The surface that this binder covers is a mixed one: a strand near the start of the target's chain, which offers both its backbone and some nonpolar side chains, and beside it helices studded with lysine and arginine. The target is plasmid stabilization protein, from bacteria, and the sequence shown may be only one domain of it. The binder is a nanobody, a single antibody domain that reaches its target mainly through three loops, CDR1, CDR2 and CDR3.

Target sequence: MNIVLHKDFIKAYKKLRSAQREKFKERRNLFLENPFHPILHNHSLQGRFYGYRSINVAGDLRVIYKMISEDTCLFVTIDTHSNLYQ
Starting binder sequence: QVQLQESGGGLVAAGGSLRLSCAASGNIDSFAIMGWYRQAPGKERELVASILISGDTDYADSVKGRFTISRDNAKNTVYLAMASLKPEDTAVYYCAAARYAIITSSGGRSMHPDYWGQGTQVTVSS

Computed backbone of the complex, before any changes:
Amino acid sequence: MNIVLHKDFIKAYKKLRSAQREKFKERRNLFLENPFHPILHNHSLQGRFYGYRSINVAGDLRVIYKMISEDTCLFVTIDTHSNLYQ
Amino acid sequence: QVQLQESGGGLVAAGGSLRLSCAASGNIDSFAIMGWYRQAPGKERELVASILISGDTDYADSVKGRFTISRDNAKNTVYLAMASLKPEDTAVYYCAAARYAIITSSGGRSMHPDYWGQGTQVTVSS
């Protein structure tokens, strides 16, 4: 599994605190090993995010992504659950 | 329409230091990642250092601890500081920029450059 980082993801990532970035790296490595590891709570999304998936990074922090091929996904943003769903 | 212009190459003795610059012009805000590649005679071009727009850096094992990539956002310029240079560092060095950064299945960083500079020669004498 390869991860393509969208520019919007990188912009959001830049705004994170250092501790949040370290937690992202830990969960990214777990995602690369097993995308459906239970702690990631990987699930498909509905509504305006139809066709995307969510994984958990920390209690409230989520990555939104989608598959773009069998072995490649696109990380499109990282933000708190409340900001993503208003 | 982005242009990348390298400078700072030259001849240096082994153990010496050199600093490359890559000035970017045009719509630089479209990039997610910039990096330095090198190509020695008869070899394939290899990524030696990269920096995300966030400031995160990554290095090839062969240059780790000797090379430092940095970015000056005010000048739209990326630098490669090279220390403890060895004859095997002799190559044409290319600045590159891409709209997408890639994390490989092993956790390493890669990119598919959308833009390349013209290259600058670095020669390390023994």

Everything here, structures and outcomes alike, is computed, not measured. Whether any of these designs binds in reality is unknown. Residues are numbered sequentially along each chain shown, not by an antibody scheme.

In the starting model, CDR3 does much of the work. The backbones of the binder's Ala101 and Ile103 hydrogen-bond to the backbones of the target's Leu5 and Ile3, while the binder's Tyr100 lies against the target's Val4. Ile103 also lies against Leu5 and Arg28, and the backbone of Ser105 bonds to Asn2. In CDR2, Leu52 and Ile53 cover the target's Ile10, and Ser54 rests on Lys14. In CDR1, the backbone of Asp29 bonds to Lys7. Each variant below is compared with the incumbent, the best design so far, which at first is this starting design.

The first mutation is in CDR3: threonine 104 to arginine. With it in place, the binder is predicted to underperform the incumbent, which stays. Thr104 lightly touches the target's Met1, Asn2 and Leu32; Arg104 keeps only the first two. Contacts this faint do not explain the loss.

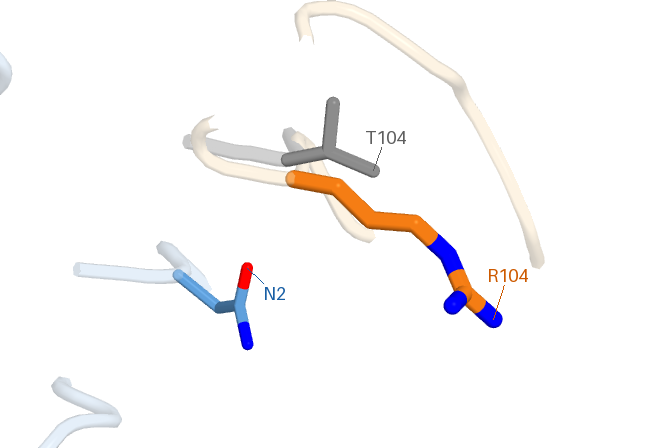
Threonine 104 to arginine, with the old side chain in gray, the new one in orange and the target's Asn2 in blue. Dashes in these pictures mark polar contacts in a single prediction; only those that persist from model to model count as bonds in the text.

Next come two CDR3 mutations together, serine 105 to lysine and glycine 107 to alanine. Against the target, this form is predicted to perform about on a par with the incumbent, which is kept. Ser105 gives up its backbone bond to Asn2, and Lys105 forms a salt bridge with the target's Glu33. Ala107 loses a faint touch on Leu32. Elsewhere, the binder's Asp56 pairs with Lys25 and Thr104 settles against Asn2. Perhaps the new charge pairs roughly offset what is lost.

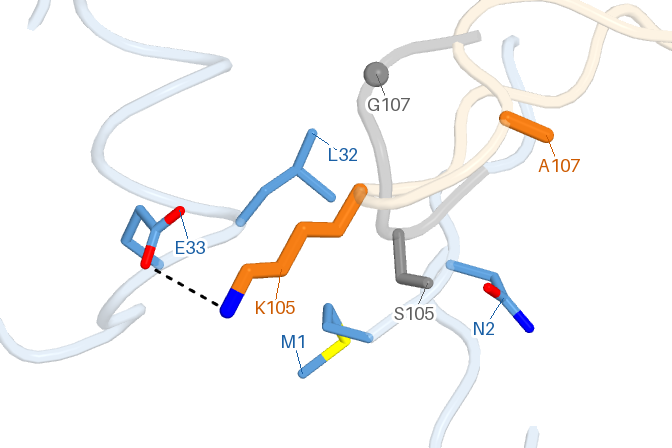
Serine 105 to lysine and glycine 107 to alanine, with the target's Met1, Asn2, Leu32 and Glu33.

The next variant pairs serine 54 to isoleucine in CDR2 with isoleucine 103 to methionine in CDR3. It is predicted to bind the target more loosely than the incumbent, so neither mutation is carried forward. Before the change, Ser54 rests on Lys14, and Ile103 joins the target strand at Ile3 while covering Leu5 and Arg28. Afterwards the model places neither new side chain reliably. Methionine's longer, more flexible chain may suit the Ile103 site less well, but the pair leaves the blame undivided.

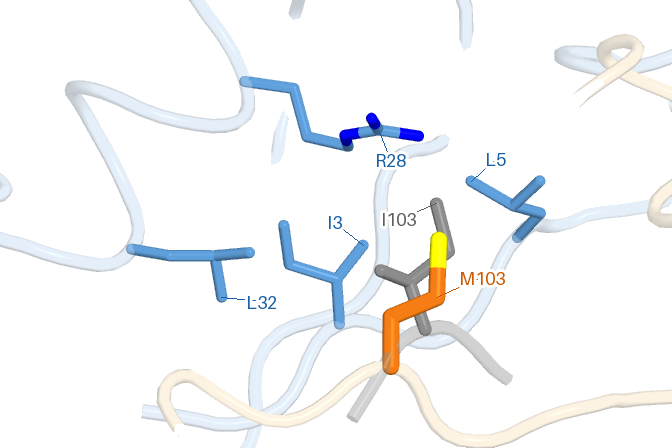
Isoleucine 103 to methionine, with the target's Ile3, Leu5, Arg28 and Leu32.

Now serine 30 to aspartate in CDR1 joins serine 105 to proline in CDR3. This variant is predicted to gain affinity for the target, and it becomes the incumbent. Asp30 touches Lys7 as lightly as Ser30 does, though it now brings a negative charge near a positive one. Pro105 exchanges the backbone bond to Asn2 for contact with Met1, a plausible match of two nonpolar side chains. Which mutation helps more is not separated.

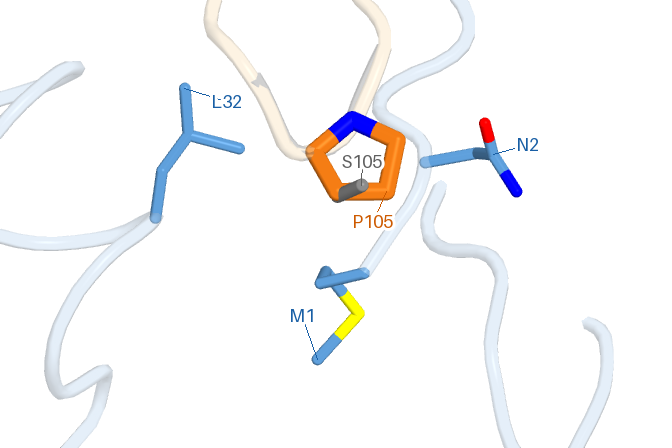
Serine 105 to proline, with the target's Met1, Asn2 and Leu32.

From this new incumbent, serine 54 goes to aspartate and proline 105 to phenylalanine. With both in place, the binder is predicted to underperform the incumbent by a wide margin, and the incumbent stays. Ser54 had rested on Lys14 and Pro105 on Met1; neither replacement has a dependable position in the model. On charge alone, aspartate should suit Lys14, so opposite charge is evidently not enough to rescue this pair.

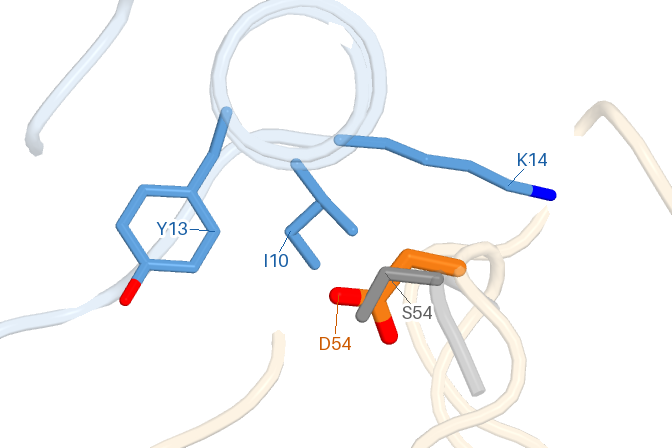
Serine 54 to aspartate, with the target's Ile10, Tyr13 and Lys14.

Two CDR3 mutations follow, arginine 99 to aspartate and proline 105 back to serine. Against the target, this form is predicted to perform worse than the incumbent, which is retained. Yet the contact list looks richer: the backbone of Ser105 bonds to the backbone of Met1 and also to Asn2, Asp99 lightly touches Lys7, and the binder's Ser54 reaches Tyr13. The contacts do not explain the result, a reminder that counting bonds is not the same as ranking designs.

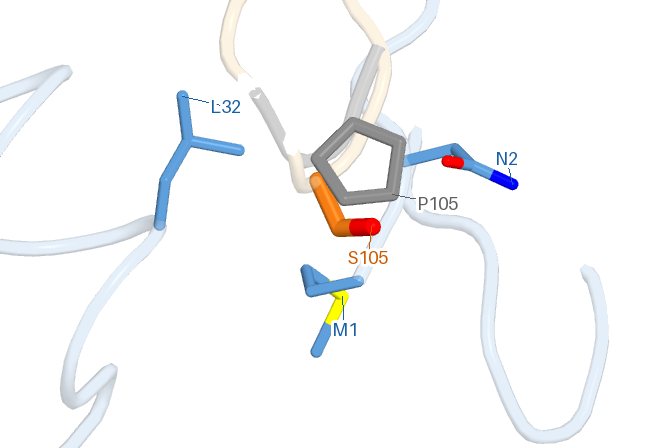
Proline 105 to serine, with the target's Met1, Asn2 and Leu32.

Serine 54 to arginine in CDR2 is then combined with glycine 107 to valine in CDR3. The binder is predicted to hold the target far more loosely than the incumbent does, and both mutations are dropped. Ser54 sits on Lys14 and Gly107 grazes Leu32, but the model gives no trustworthy placement for either new side chain. Arginine brings positive charge towards a lysine, so repulsion may contribute; valine's added bulk is not tested separately.

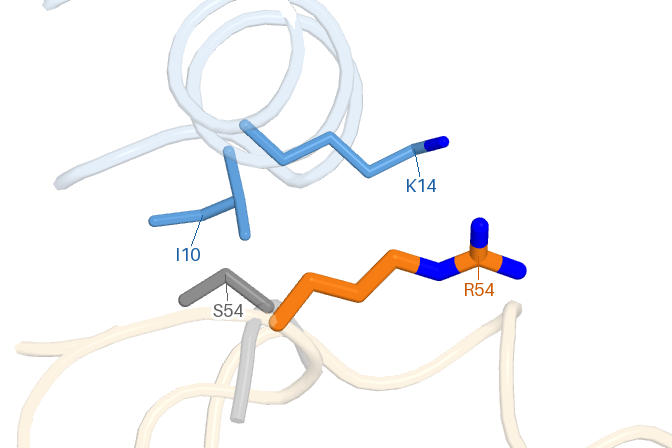
Serine 54 to arginine, with the target's Ile10 and Lys14.

The next pair is leucine 52 to phenylalanine in CDR2 and tyrosine 100 to aspartate in CDR3. This variant is predicted to lose a great deal of affinity for the target, and the incumbent stands. In that incumbent, Leu52 covers Ile10, while Tyr100 lies against Val4, His6 and Leu74. Neither replacement is placed with confidence. Phenylalanine may be too bulky for the space leucine fills, but the pair cannot show which mutation does the damage.

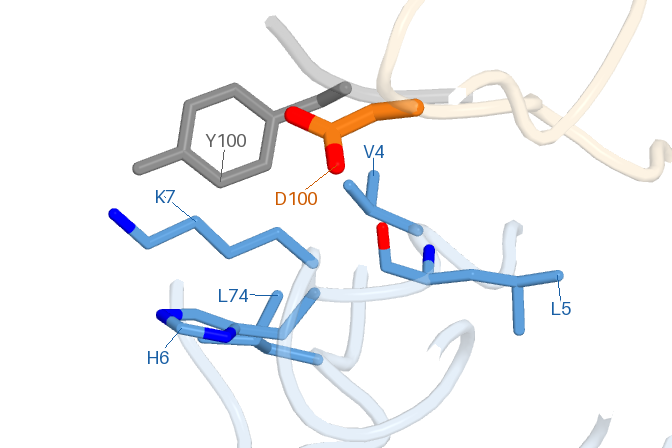
Tyrosine 100 to aspartate, with the target's Val4, Leu5, His6, Lys7 and Leu74.

Alanine 32 to methionine in CDR1 now comes with isoleucine 53 to leucine in CDR2. With both in place, the binder is predicted to underperform the incumbent, which remains. Met32 keeps Ala32's contact with Lys7 and adds Ile10, and Asp56 gains Tyr13. But Leu53 touches Ile10 and Lys14 only lightly, Leu52 leaves Ile10, and Tyr100 leaves His6. One reading is that the longer methionine crowds its neighbours out of place.

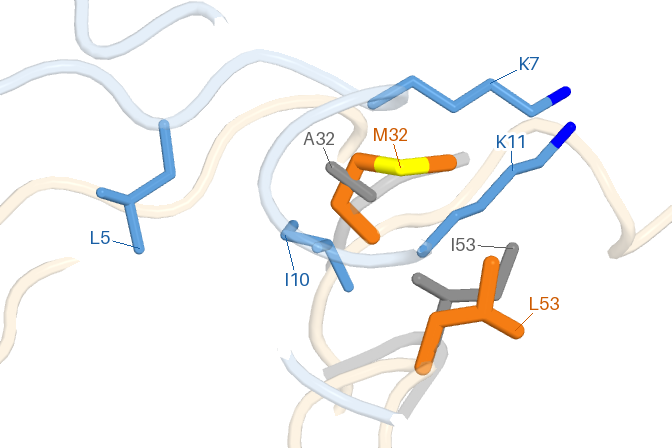
Alanine 32 to methionine and isoleucine 53 to leucine, with the target's Leu5, Lys7, Ile10 and Lys11.

Threonine 104 to arginine returns, alone, on the improved background. Against the target, this form is predicted to perform far worse than the incumbent, which is unchanged. The whole pose shifts. Asp30 gains a salt bridge with Lys14, Asp29 moves onto the same lysine, and Ala32 trades Lys7 for Ile10. In exchange, Leu52 loses Ile10 and Ser54 loses Lys14. Arg104 itself only grazes Asn2 and Leu32, so its own contacts do not account for the shift.

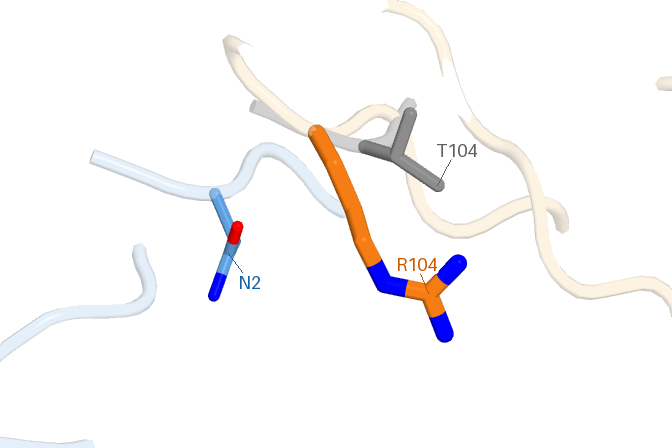
Threonine 104 to arginine, with the target's Asn2.

In CDR1, aspartate 29 to serine is tried by itself. The variant is predicted to bind the target about as tightly as the incumbent, which is kept. Both side chains touch Lys7 only lightly. The likely inference is that the negative charge at position 29 contributes little in this background.

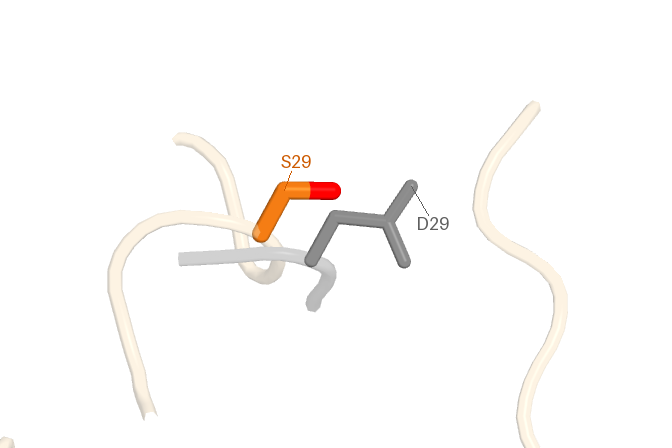
Aspartate 29 to serine, with no target residue close enough to be drawn.

Two neighbours in CDR2 change next: isoleucine 53 to serine and serine 54 to alanine. This variant is predicted to gain affinity for the target, and it becomes the incumbent. Something is given up, since Ser53 now only grazes Ile10 and Lys14, and Leu52 loses its firm contact with Ile10. In return, Ala54 rests on both Tyr13 and Lys14, and Asp56 hydrogen-bonds to Tyr13 and lies against it. The smaller side chains may let the loop settle closer to Tyr13, though their separate shares are unknown.

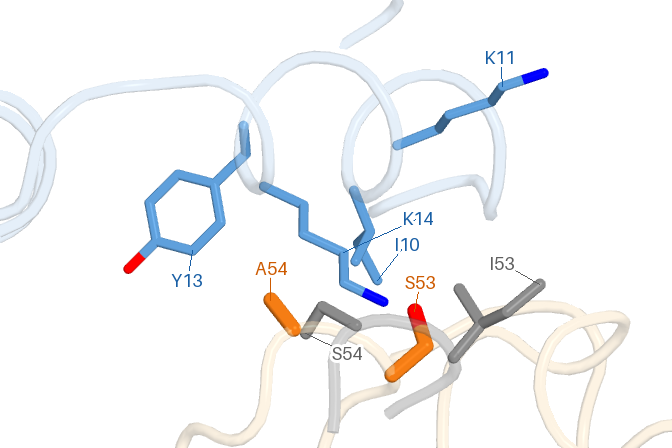
Isoleucine 53 to serine and serine 54 to alanine, with the target's Ile10, Lys11, Tyr13 and Lys14.

On that background, aspartate 29 goes to glutamine and alanine 54 to tryptophan. With both in place, the binder is predicted to fall far short of the incumbent, and neither is kept. Position 29 touches Lys14 lightly before and after. Trp54 covers more of the target than alanine does, reaching Leu5, Ile10, Tyr13 and Lys14, but Asp56 loses both its hydrogen bond and its contact with Tyr13. Tryptophan's bulk probably pushes Asp56 away.

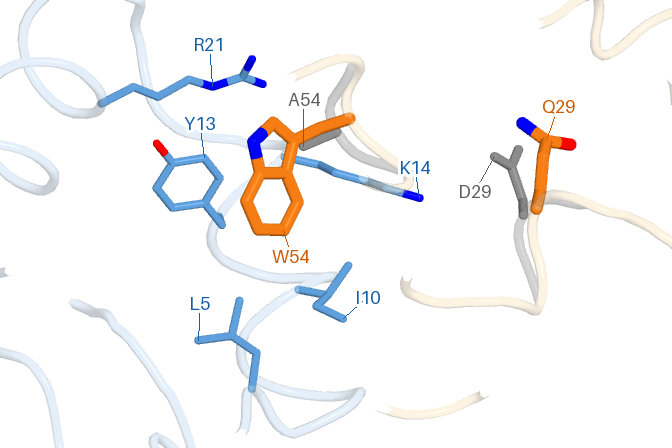
Aspartate 29 to glutamine and alanine 54 to tryptophan, with the target's Leu5, Ile10, Tyr13, Lys14 and Arg21.

Back in CDR3, isoleucine 103 to leucine is a single, conservative mutation. Against the target, it is predicted to perform far worse than the incumbent, which stays. Ile103 pairs backbone to backbone with Ile3 and covers Leu5 and Arg28; Leu103 has no reliable placement. The two side chains match in size and polarity and differ in where they branch, so shape is the likely issue.

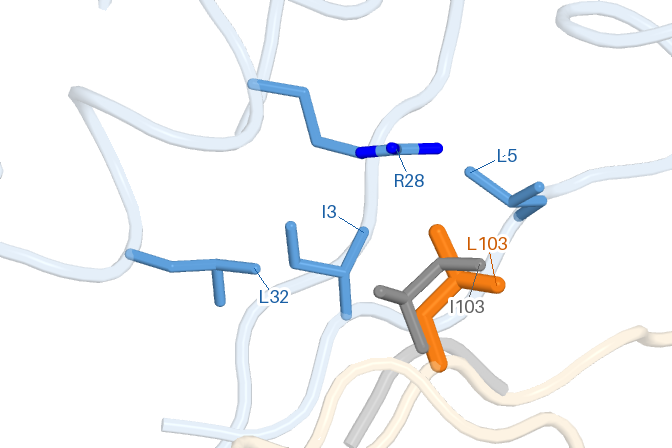
Isoleucine 103 to leucine, with the target's Ile3, Leu5, Arg28 and Leu32.

Farther along CDR3, arginine 109 to tyrosine is also tested alone. The variant is predicted to bind the target more tightly, and it becomes the incumbent. Arg109 sits near the target's Arg28, positive beside positive. Tyr109 is uncharged and lightly touches Lys25 and Arg28. Relief of repulsion is a reasonable explanation, and it appears to outweigh the loss of Pro105's contact with Met1.

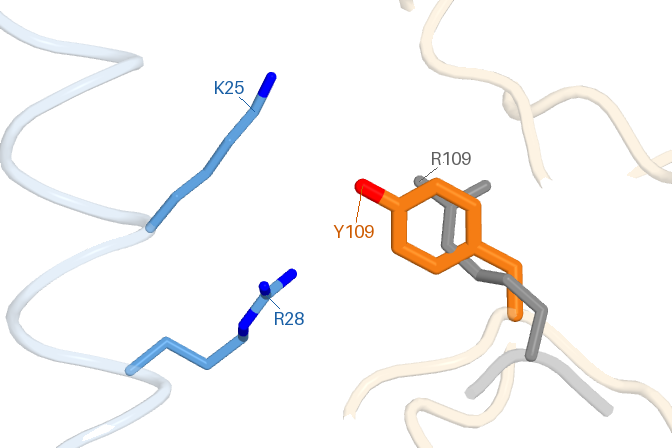
Arginine 109 to tyrosine, with the target's Lys25 and Arg28.

Threonine 104 to arginine appears once more, now with glycine 108 to histidine. This variant is predicted to gain affinity for the target, and it becomes the incumbent. Arg104 touches Met1, Asn2 and Leu32 as lightly as threonine does, position 108 has no steady contact either way, and Pro105 regains Met1. These contacts explain little. Arginine 104 fares badly alone on two earlier backgrounds, so its partner His108 or the new Tyr109 may matter, but no variant isolates either effect.

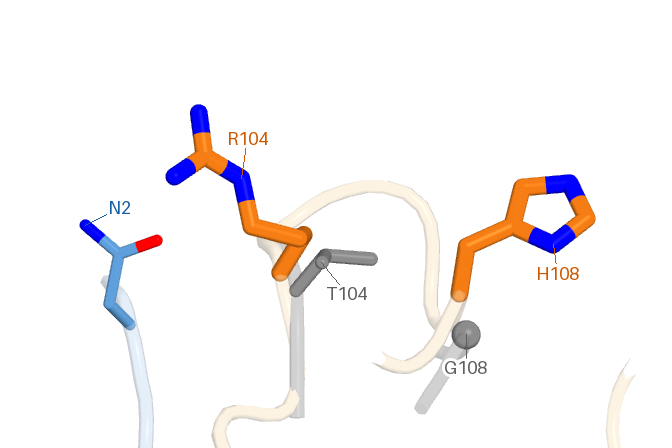
Threonine 104 to arginine and glycine 108 to histidine, with the target's Asn2.

Tyrosine 100 to aspartate is now tried without a partner. With it in place, the binder is predicted to roughly match the incumbent, which is kept. Asp100 still lies against Val4 and His6, and Asp29 gains a salt bridge with Lys14. That extra charge pair may compensate for the lost aromatic ring.

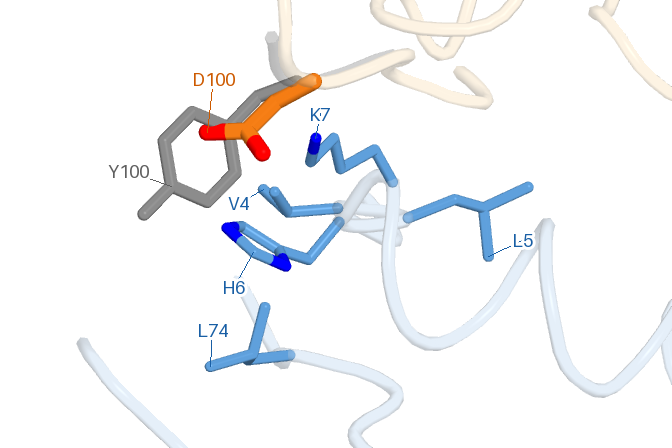
Tyrosine 100 to aspartate, with the target's Val4, Leu5, His6, Lys7 and Leu74.

Last, aspartate 30 to glutamate in CDR1 joins leucine 52 to glutamine in CDR2. Against the target, this form is predicted to perform worse than the incumbent, which stands. Glu30 loses the light touch on Lys7. Gln52 grazes Leu5, Ile10 and Tyr13, Asp56 moves onto Lys25, and Tyr100 leaves His6. Polar glutamine may suit the nonpolar Ile10 and Leu5 less well than leucine, though the glutamate is not ruled out as the cause.

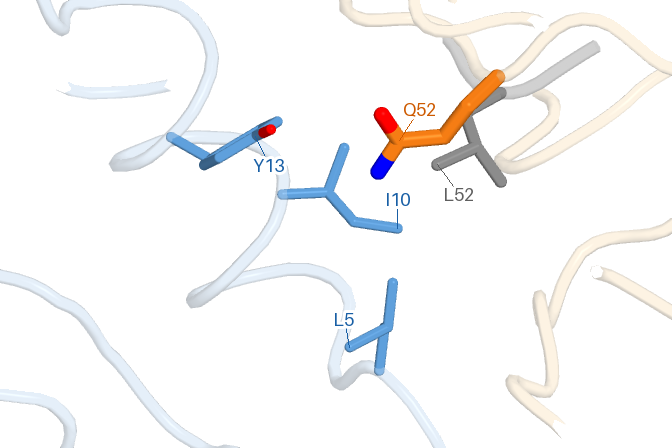
Leucine 52 to glutamine, with the target's Leu5, Ile10 and Tyr13.

The overall best is therefore the variant that brings in Arg104 and His108, on top of Asp30, Ser53, Ala54, Pro105 and Tyr109. It is predicted to perform far better than the starting design, with a confidently modelled interface.

Final binder sequence: QVQLQESGGGLVAAGGSLRLSCAASGNIDDFAIMGWYRQAPGKERELVASILSAGDTDYADSVKGRFTISRDNAKNTVYLAMASLKPEDTAVYYCAAARYAIIRPSGHYSMHPDYWGQGTQVTVSS

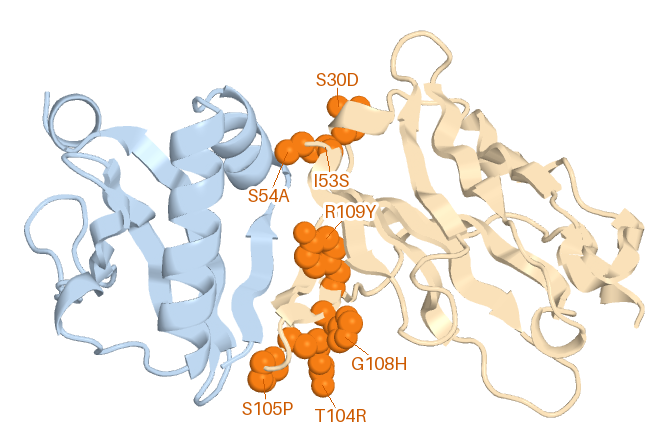
The whole final complex, with the target in pale blue, the binder in pale orange and the side chains that differ from the start as orange spheres.

What, then, does this target want from a binder? The predictions favor a CDR3 that runs along the target's strand, with the backbones of Arg99, Ala101 and Ile103 bonding to those of Lys7, Leu5 and Ile3. Position 103 wants isoleucine: even leucine, tested alone, is predicted to cost a great deal. Position 105 does best with the small, nonpolar proline against Met1, although every test there comes with a partner. Position 100 is more forgiving than its contacts suggest, since aspartate alone matches tyrosine on the final background.

In CDR2, position 54 wants to be small. Alanine is in the best design, while isoleucine, aspartate, arginine and tryptophan all appear in losing pairs. A small residue there leaves room for Asp56, whose negative charge and hydrogen bonding suit Lys25 and Tyr13. Leucine remains the safest choice at position 52, and alanine at 32, again on evidence from pairs.

Against the positive helices, the predictions favor avoiding added positive charge near Arg28, as position 109 shows in isolation. Arginine at 104 is the caution to remember: it is predicted to hurt alone on earlier backgrounds, yet it belongs to the best design, so it is best judged together with its surroundings.